Biochemist: The target is UPF0235 protein BEH94_00945, from unclassified Candidatus Altiarchaeales.

Target sequence: MLEALKQSKSGTLIDIEVVPNSKKESMEYDSWTQRIKVKIKEPAVKGKANAGIIKKFTKLFGRCEIKIVSGNLSRKKTLLVSGGEVENISGILFNEIQRPEFSKQKPV

Starting nanobody sequence: QVQLVESGGGLVQAGGSLRLSCAASGRTSGLAAMAWFRQAPGKEREFVAAVVLPSKTFYADSVKGRFTISRDNAKNTVFLQMNSLKPEDTAVYYCAASSILSAVTSPESYDYWGQGTQVTVSS

Here is the predicted structure of the unmutated complex.
Amino acid sequence: MLEALKQSKSGTLIDIEVVPNSKKESMEYDSWTQRIKVKIKEPAVKGKANAGIIKKFTKLFGRCEIKIVSGNLSRKKTLLVSGGEVENISGILFNEIQRPEFSKQKPV
Amino acid sequence: QVQLVESGGGLVQAGGSLRLSCAASGRTSGLAAMAWFRQAPGKEREFVAAVVLPSKTFYADSVKGRFTISRDNAKNTVFLQMNSLKPEDTAVYYCAASSILSAVTSPESYDYWGQGTQVTVSS
């Protein structure tokens, strides 16, 4: 999963791939592409997917500014989490990947 | 494509130990997670333990402190050391793997499955 993250001068860069038109929102890591797959309900319509991605990641990290620094018109995007440390951001993403919204099959 | 082969199952008395192995072959360089699940007769398949590569481990509460998952990076082999075995541990044990990291305790997170190995713990 760290392969999707890079430290920069301004914070942490995150390589993602947006999967639009999903039945439910989720997040997973694809080790073959080395990207965080972000499943969203929004269609692949200009502006709506980007706004949804920024909103989702802003809510997830709370105190950090989120920008799309590459791939505004592409499903393959790079995000900047301003001021974020790679190790901390990685831990938060890992925990989010473990929280499927509709899973009823978690062990007791 | 990844193939998984389990070994090490058998019959053991309560309080005994077994070590399960799962050898992965094929396109293994892209694996993100490997796990053990088990299924007893009449029950749903349940999570036992997982390793998120390279080394982060997770355990079901029912086996924590008794079972240890480990791996040999050179051979893409994952082990489950099972100590202090109880009759309730009797099940078919399945190895699972995925190139996608998602919820590690969910069977739906894993694309590749072994055939299973029987573990029977007698009282």

Structural biologist: The structures and binding changes discussed here are computational predictions, not experimental observations.

Biochemist: Numbering each chain sequentially, the first trial is L101F, in the nanobody's CDR3. What happens?

Structural biologist: It is predicted to bind far more weakly, so the starting design remains our reference. Leu101 makes a backbone-to-backbone hydrogen bond with target Tyr29 and rests against target Tyr29 and Phe94. With phenylalanine, no reliable binding arrangement emerges, perhaps because the rigid ring cannot fit the same space.

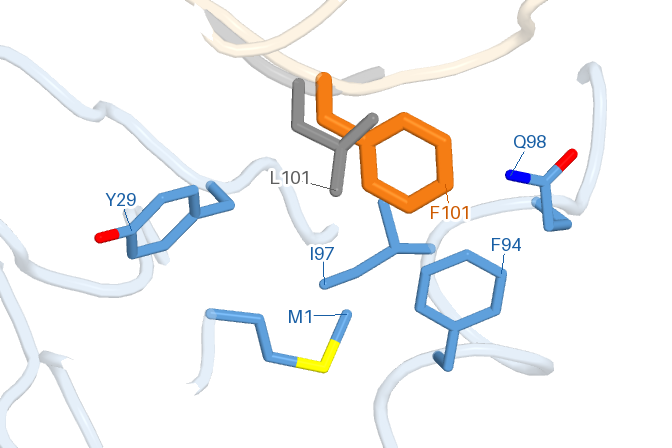
L101F beside target Tyr29, Phe94 and Ile97, with the old side chain in gray, the new one in orange and target residues in blue. Here and below, any dashes link polar atoms that lie close in one sampled model; the discussion ignores those that don't recur across predictions.

Biochemist: What about T105P, further along CDR3?

Structural biologist: That is predicted to be very harmful and is dropped. Thr105 has no consistent target contact, yet the proline variant cannot be placed with confidence. Proline restricts the backbone and removes its amide hydrogen, so it may distort the loop.

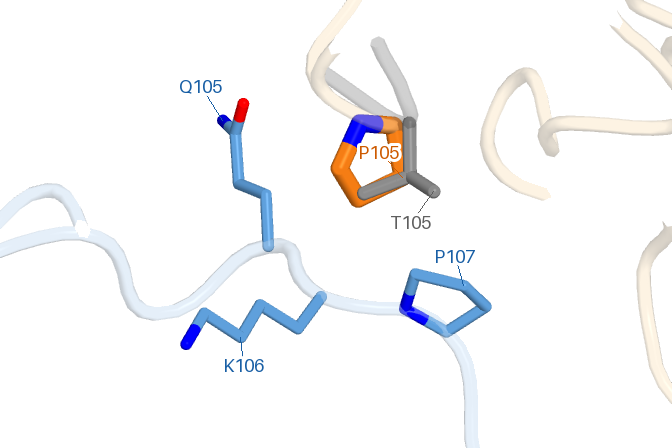
T105P, with the variant overlaid on the earlier design's pose, near target Gln105, Lys106 and Pro107.

Biochemist: And A103L, in the same loop?

Structural biologist: This design is predicted to bind more tightly and becomes the reference. Ala103 only grazes target Ile97 and Gln98, whereas leucine settles against Gln98, probably helped by its longer reach. Binder Ser99 also gains a hydrogen bond to target Trp32.

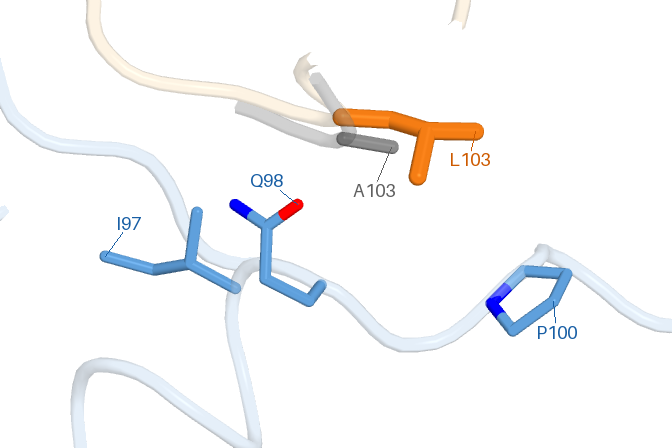
A103L with target Ile97, Gln98 and Pro100.

Biochemist: How does L31T, in CDR1, fare?

Structural biologist: It is predicted to be harmless, without displacing the reference. Leucine and threonine both merely brush target Ser31, so there seems little to lose. Binder Phe58 picks up contact with target Gln98, to no clear benefit.

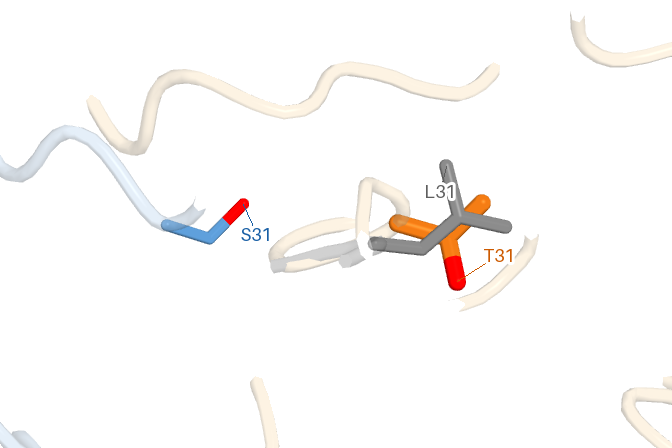
L31T next to target Ser31.

Biochemist: What does L101W do in CDR3?

Structural biologist: The variant is predicted to bind far worse, so Leu101 stays. Leucine's backbone bond to target Tyr29 and its packing against Tyr29 and Phe94 give way to an uncertain complex. As with phenylalanine, an aromatic ring is probably too bulky here.

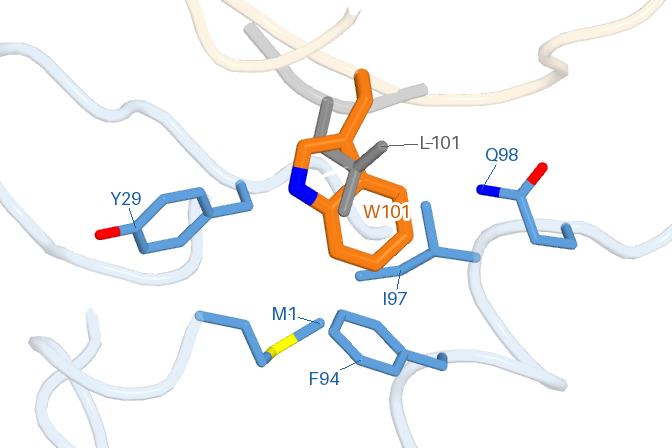
L101W among target Tyr29, Phe94, Ile97 and Gln98.

Biochemist: And K56V, in CDR2?

Structural biologist: Predicted binding is about the same, and the reference keeps Lys56. Both side chains lie against target Phe94, suggesting that lysine contributes through its hydrocarbon stretch more than its charge. The hydrogen bond from binder Ser99 to target Trp32 disappears without evident cost.

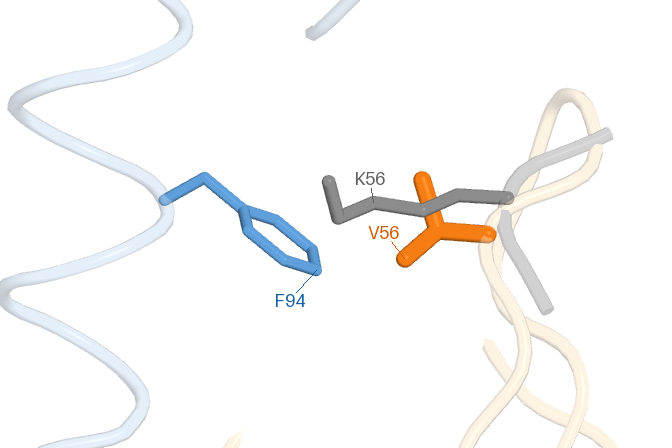
K56V beside target Phe94.

Biochemist: What comes of A33M+L103H, in CDR1 and CDR3?

Structural biologist: The pair is predicted to be helpful, and both enter the reference. Neither alanine nor methionine at binder position 33 holds a target contact, while His103 leans on target Gln98 as leucine does. These contacts don't explain the gain, and neither substitution can take the credit alone.

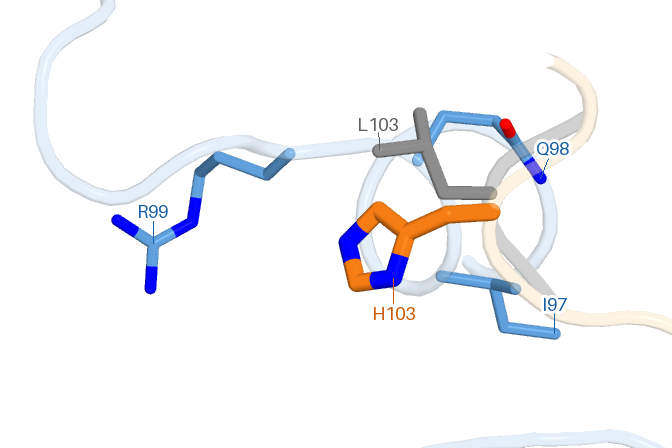
L103H with target Ile97, Gln98 and Arg99.

Biochemist: Then what about H103G?

Structural biologist: It is predicted to bind more weakly, so histidine is retained. Packing against target Gln98 dwindles to a glancing contact with Ile97 and Gln98, much as with the original alanine. I infer that this position needs a side chain large enough to lie against Gln98.

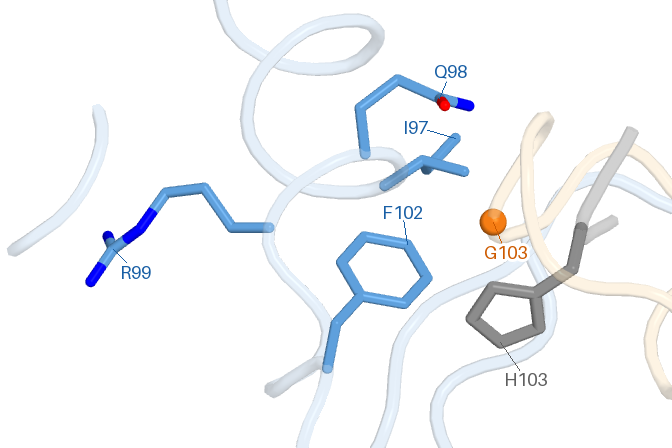
H103G near target Ile97, Gln98, Arg99 and Phe102.

Biochemist: How does G30K, in CDR1, compare?

Structural biologist: It is predicted to bind better and is carried forward. Lys30 preserves glycine's backbone hydrogen bond to target Ser31 and adds a salt bridge to target Glu3. Binder Val2 also meets target Trp32, and binder Ala32 gains a backbone hydrogen bond to target Ser31. Both the charge pairing and a closer fit may contribute.

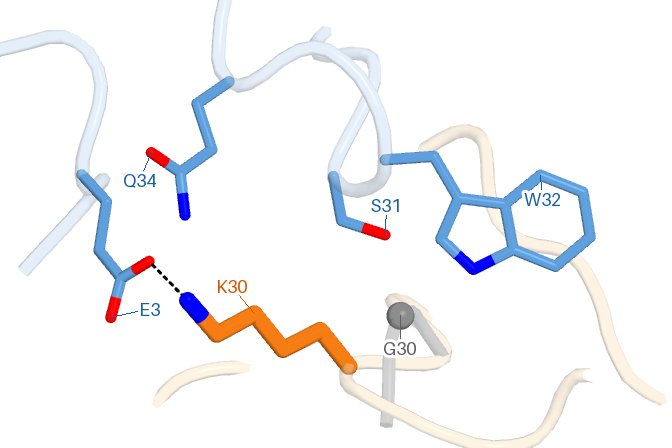
G30K with target Glu3, Ser31, Trp32 and Gln34.

Biochemist: And L31W, next door?

Structural biologist: That substitution is predicted to be harmful and is set aside. Leu31 skims target Ser31 and Trp32; tryptophan skims only Ser31. Binder Val2 loses its packing against target Trp32, and binder Ser29 and Ala32 lose backbone hydrogen bonds to target Trp32 and Ser31, respectively. Since threonine is tolerated, the large ring may be displacing the loop.

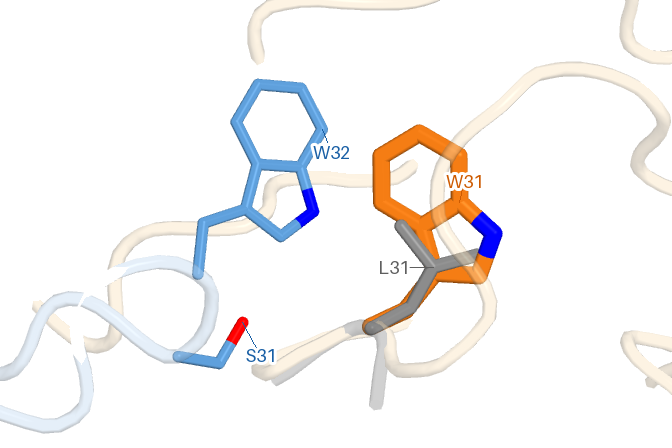
L31W beside target Ser31 and Trp32.

Biochemist: What is the outcome for V52K, in CDR2?

Structural biologist: The design is predicted to bind much more weakly, leaving the reference unchanged. Val52 sits against target Phe94, whereas the lysine variant has no dependable placement. A long, charged side chain probably suits this nonpolar spot poorly, even though binder Lys56 can touch the same ring from its own position.

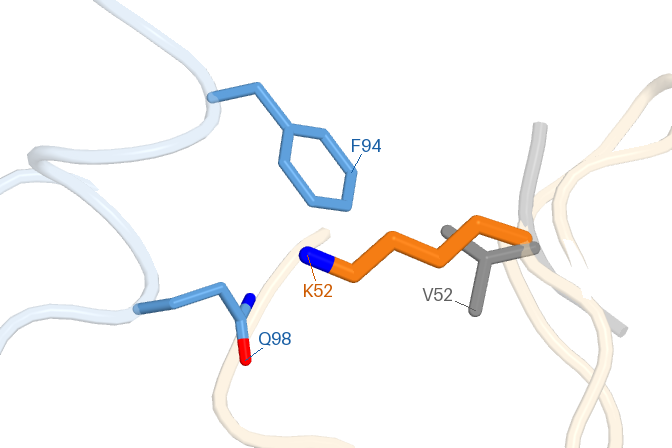
V52K, with the variant superimposed on the earlier design's pose, near target Phe94 and Gln98.

Biochemist: And P54K, in that same loop?

Structural biologist: This one is predicted to bind more tightly, giving a new reference. Pro54 hardly reaches target Met1, and Lys54 has no persistent partner. However, binder Leu53 now nestles against target Leu2 and Tyr29, so removing proline may let CDR2 adjust. Binder Lys30 gains packing against target Trp32 but loses its salt bridge to Glu3, and binder Val2 and Ser29 lose their contacts with Trp32.

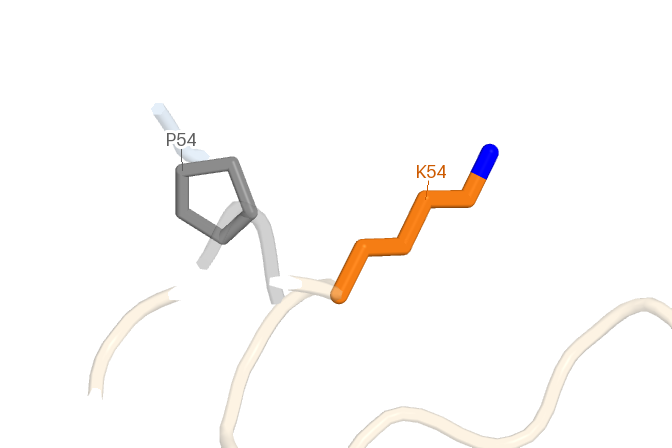
P54K, with the old binder overlaid on the new pose and no target residue near enough to be drawn.

Biochemist: In CDR3 again, what does L101E do?

Structural biologist: It is predicted to be very harmful and is not kept. Leu101 now touches target Ile97 as well as Tyr29 and Phe94, and retains its backbone bond to Tyr29. Glutamate yields no trustworthy complex, plausibly because burying a charge among these side chains is costly.

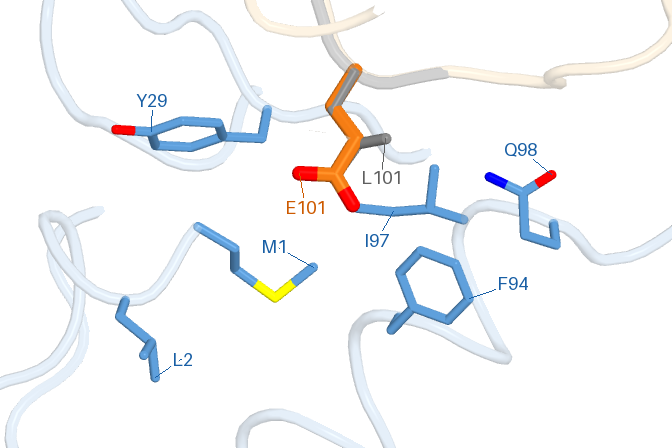
L101E among target Leu2, Tyr29, Phe94 and Ile97.

Biochemist: What about S106N, also in CDR3?

Structural biologist: It is predicted to bind about equally well, and the reference stands. Neither serine nor asparagine engages the target consistently, so exchanging these small polar residues presumably matters little.

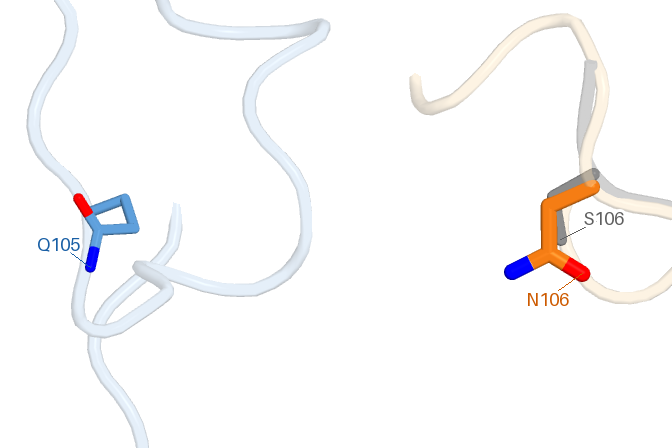
S106N near target Gln105.

Biochemist: And S102I, earlier in the loop?

Structural biologist: The variant is predicted to bind worse, so Ser102 remains. The backbone hydrogen bond to target Gln98 survives, and isoleucine adds contact with target Glu28, so the contacts alone don't explain the loss. Possibly its branched, nonpolar side chain strains the loop or shields that glutamate from water.

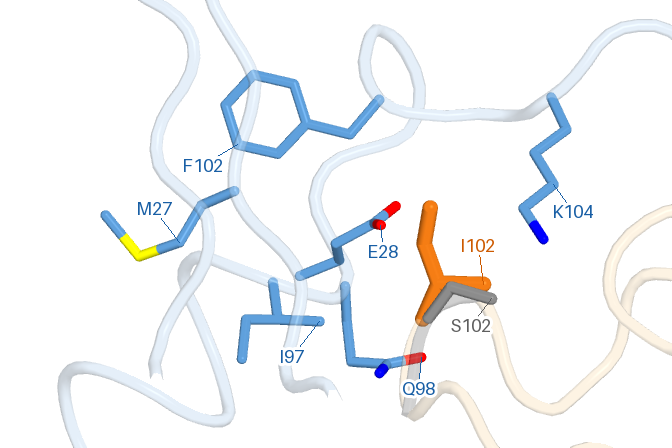
S102I with target Met27, Glu28, Ile97 and Gln98.

Biochemist: How does T57L+F58M+H103L, spanning CDR2 and CDR3, turn out?

Structural biologist: The combination is predicted to bind better and becomes the reference. Binder position 57 has no stable target contact before or after. Met58 only grazes target Phe94, where Phe58 packs against it, and binder Val52 loses its packing there too. Leu103 still lies against target Gln98 but lacks histidine's hydrogen bonding to the backbone of target Ile97 and Arg99. These losses don't account for the gain, which cannot be assigned to any single substitution.

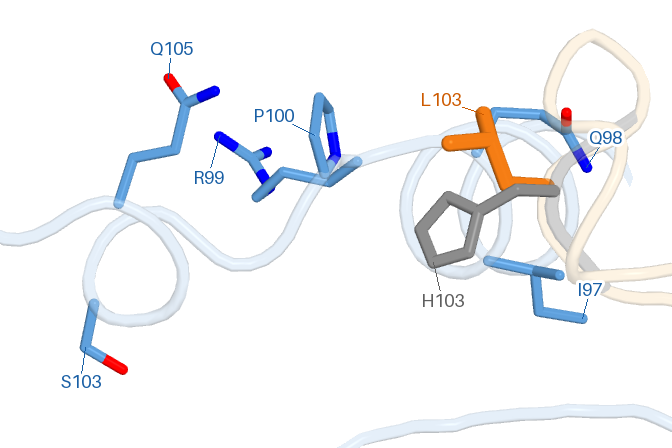
H103L with target Ile97, Gln98, Arg99 and Pro100.

Biochemist: And L53A+S102G, in the same two loops?

Structural biologist: Together they are predicted to be harmful, and neither is adopted. Leu53's packing against target Leu2 and Tyr29 shrinks to a faint touch on Met1, while Gly102 keeps the backbone bond to target Gln98. New contacts, binder Arg27 with target Trp32 and binder Met58 with target Phe94, don't compensate. Lost nonpolar packing or glycine's flexibility could be responsible; this trial cannot separate them.

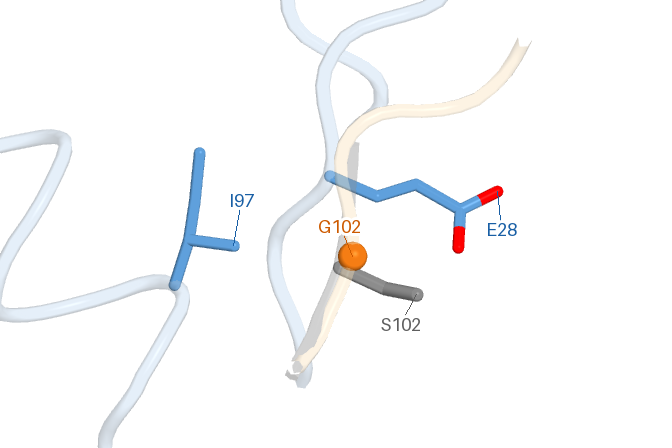
S102G near target Glu28 and Ile97.

Biochemist: What happens with K30H, in CDR1?

Structural biologist: It is predicted to be harmless, though the reference keeps lysine. Histidine loses the backbone hydrogen bond to target Ser31 but still rests against target Ser31 and Trp32. That suggests packing matters more here than a full positive charge.

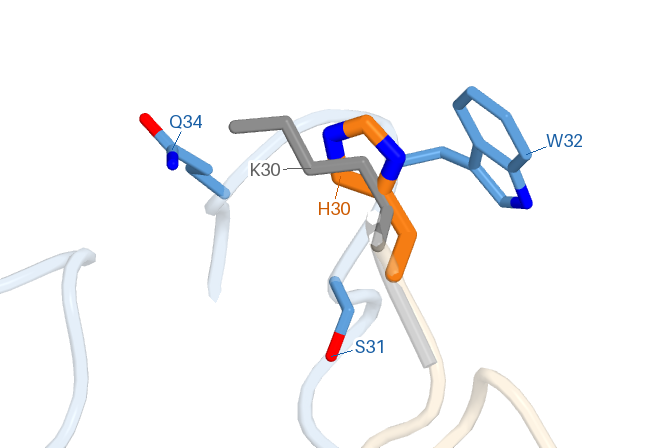
K30H beside target Ser31, Trp32 and Gln34.

Biochemist: And I100L, in CDR3?

Structural biologist: It is predicted to bind more weakly and is discarded. Ile100 contacts target Glu28 and Asp30, whereas leucine keeps only Asp30. The two side chains are isomers, so the position of the branch probably determines the fit.

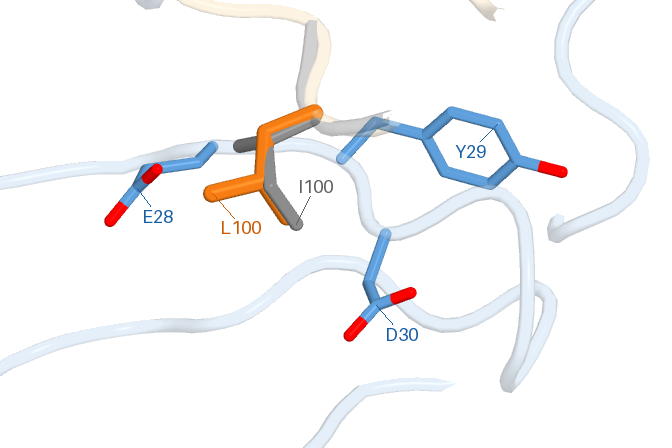
I100L with target Glu28, Tyr29 and Asp30.

Biochemist: Which design is best overall?

Structural biologist: The one carrying G30K+A33M+P54K+T57L+F58M+A103L relative to the start. It is predicted to bind far more tightly than the starting nanobody, and its interface is modelled with confidence.

Its sequence is: QVQLVESGGGLVQAGGSLRLSCAASGRTSKLAMMAWFRQAPGKEREFVAAVVLKSKLMYADSVKGRFTISRDNAKNTVFLQMNSLKPEDTAVYYCAASSILSLVTSPESYDYWGQGTQVTVSS

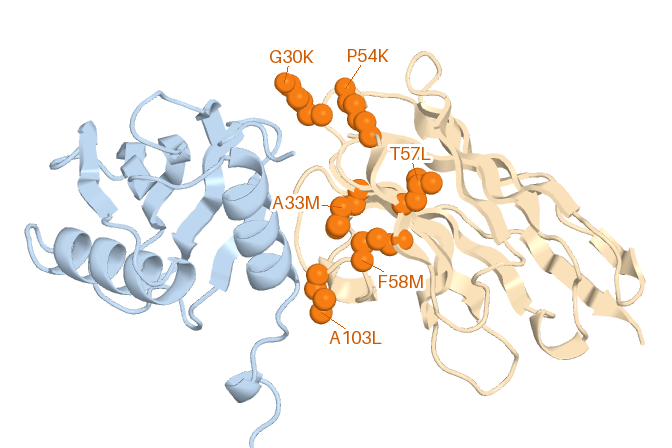
The whole final complex, with the target in pale blue, the binder in pale orange and side chains that differ from the start as orange spheres.

Biochemist: So what does this target want from a binder?

Structural biologist: The predictions favor an interface centered on CDR3. Binder Ser99 and Leu101 pair backbone to backbone with target Ser31 and Tyr29, while binder Ser102 and Val104 make backbone hydrogen bonds to target Gln98. Among the side chains tried, they favor isoleucine at 100 against target Glu28 and Asp30, leucine at 101 among target Tyr29, Phe94 and Ile97, serine at 102, and leucine or histidine at 103 against target Gln98.

Around that core, they favor lysine or histidine at binder position 30 against target Ser31 and Trp32, and the hydrocarbon surface of lysine or valine at 56 against target Phe94. Lysine is preferred to proline at binder position 54, possibly because it lets Leu53 reach target Leu2 and Tyr29.

In the binder, the predictions weigh most heavily against aromatic rings or glutamate at 101, lysine at 52 and proline at 105. They also disfavor tryptophan at 31, leucine at 100, isoleucine at 102 and very small residues at 103.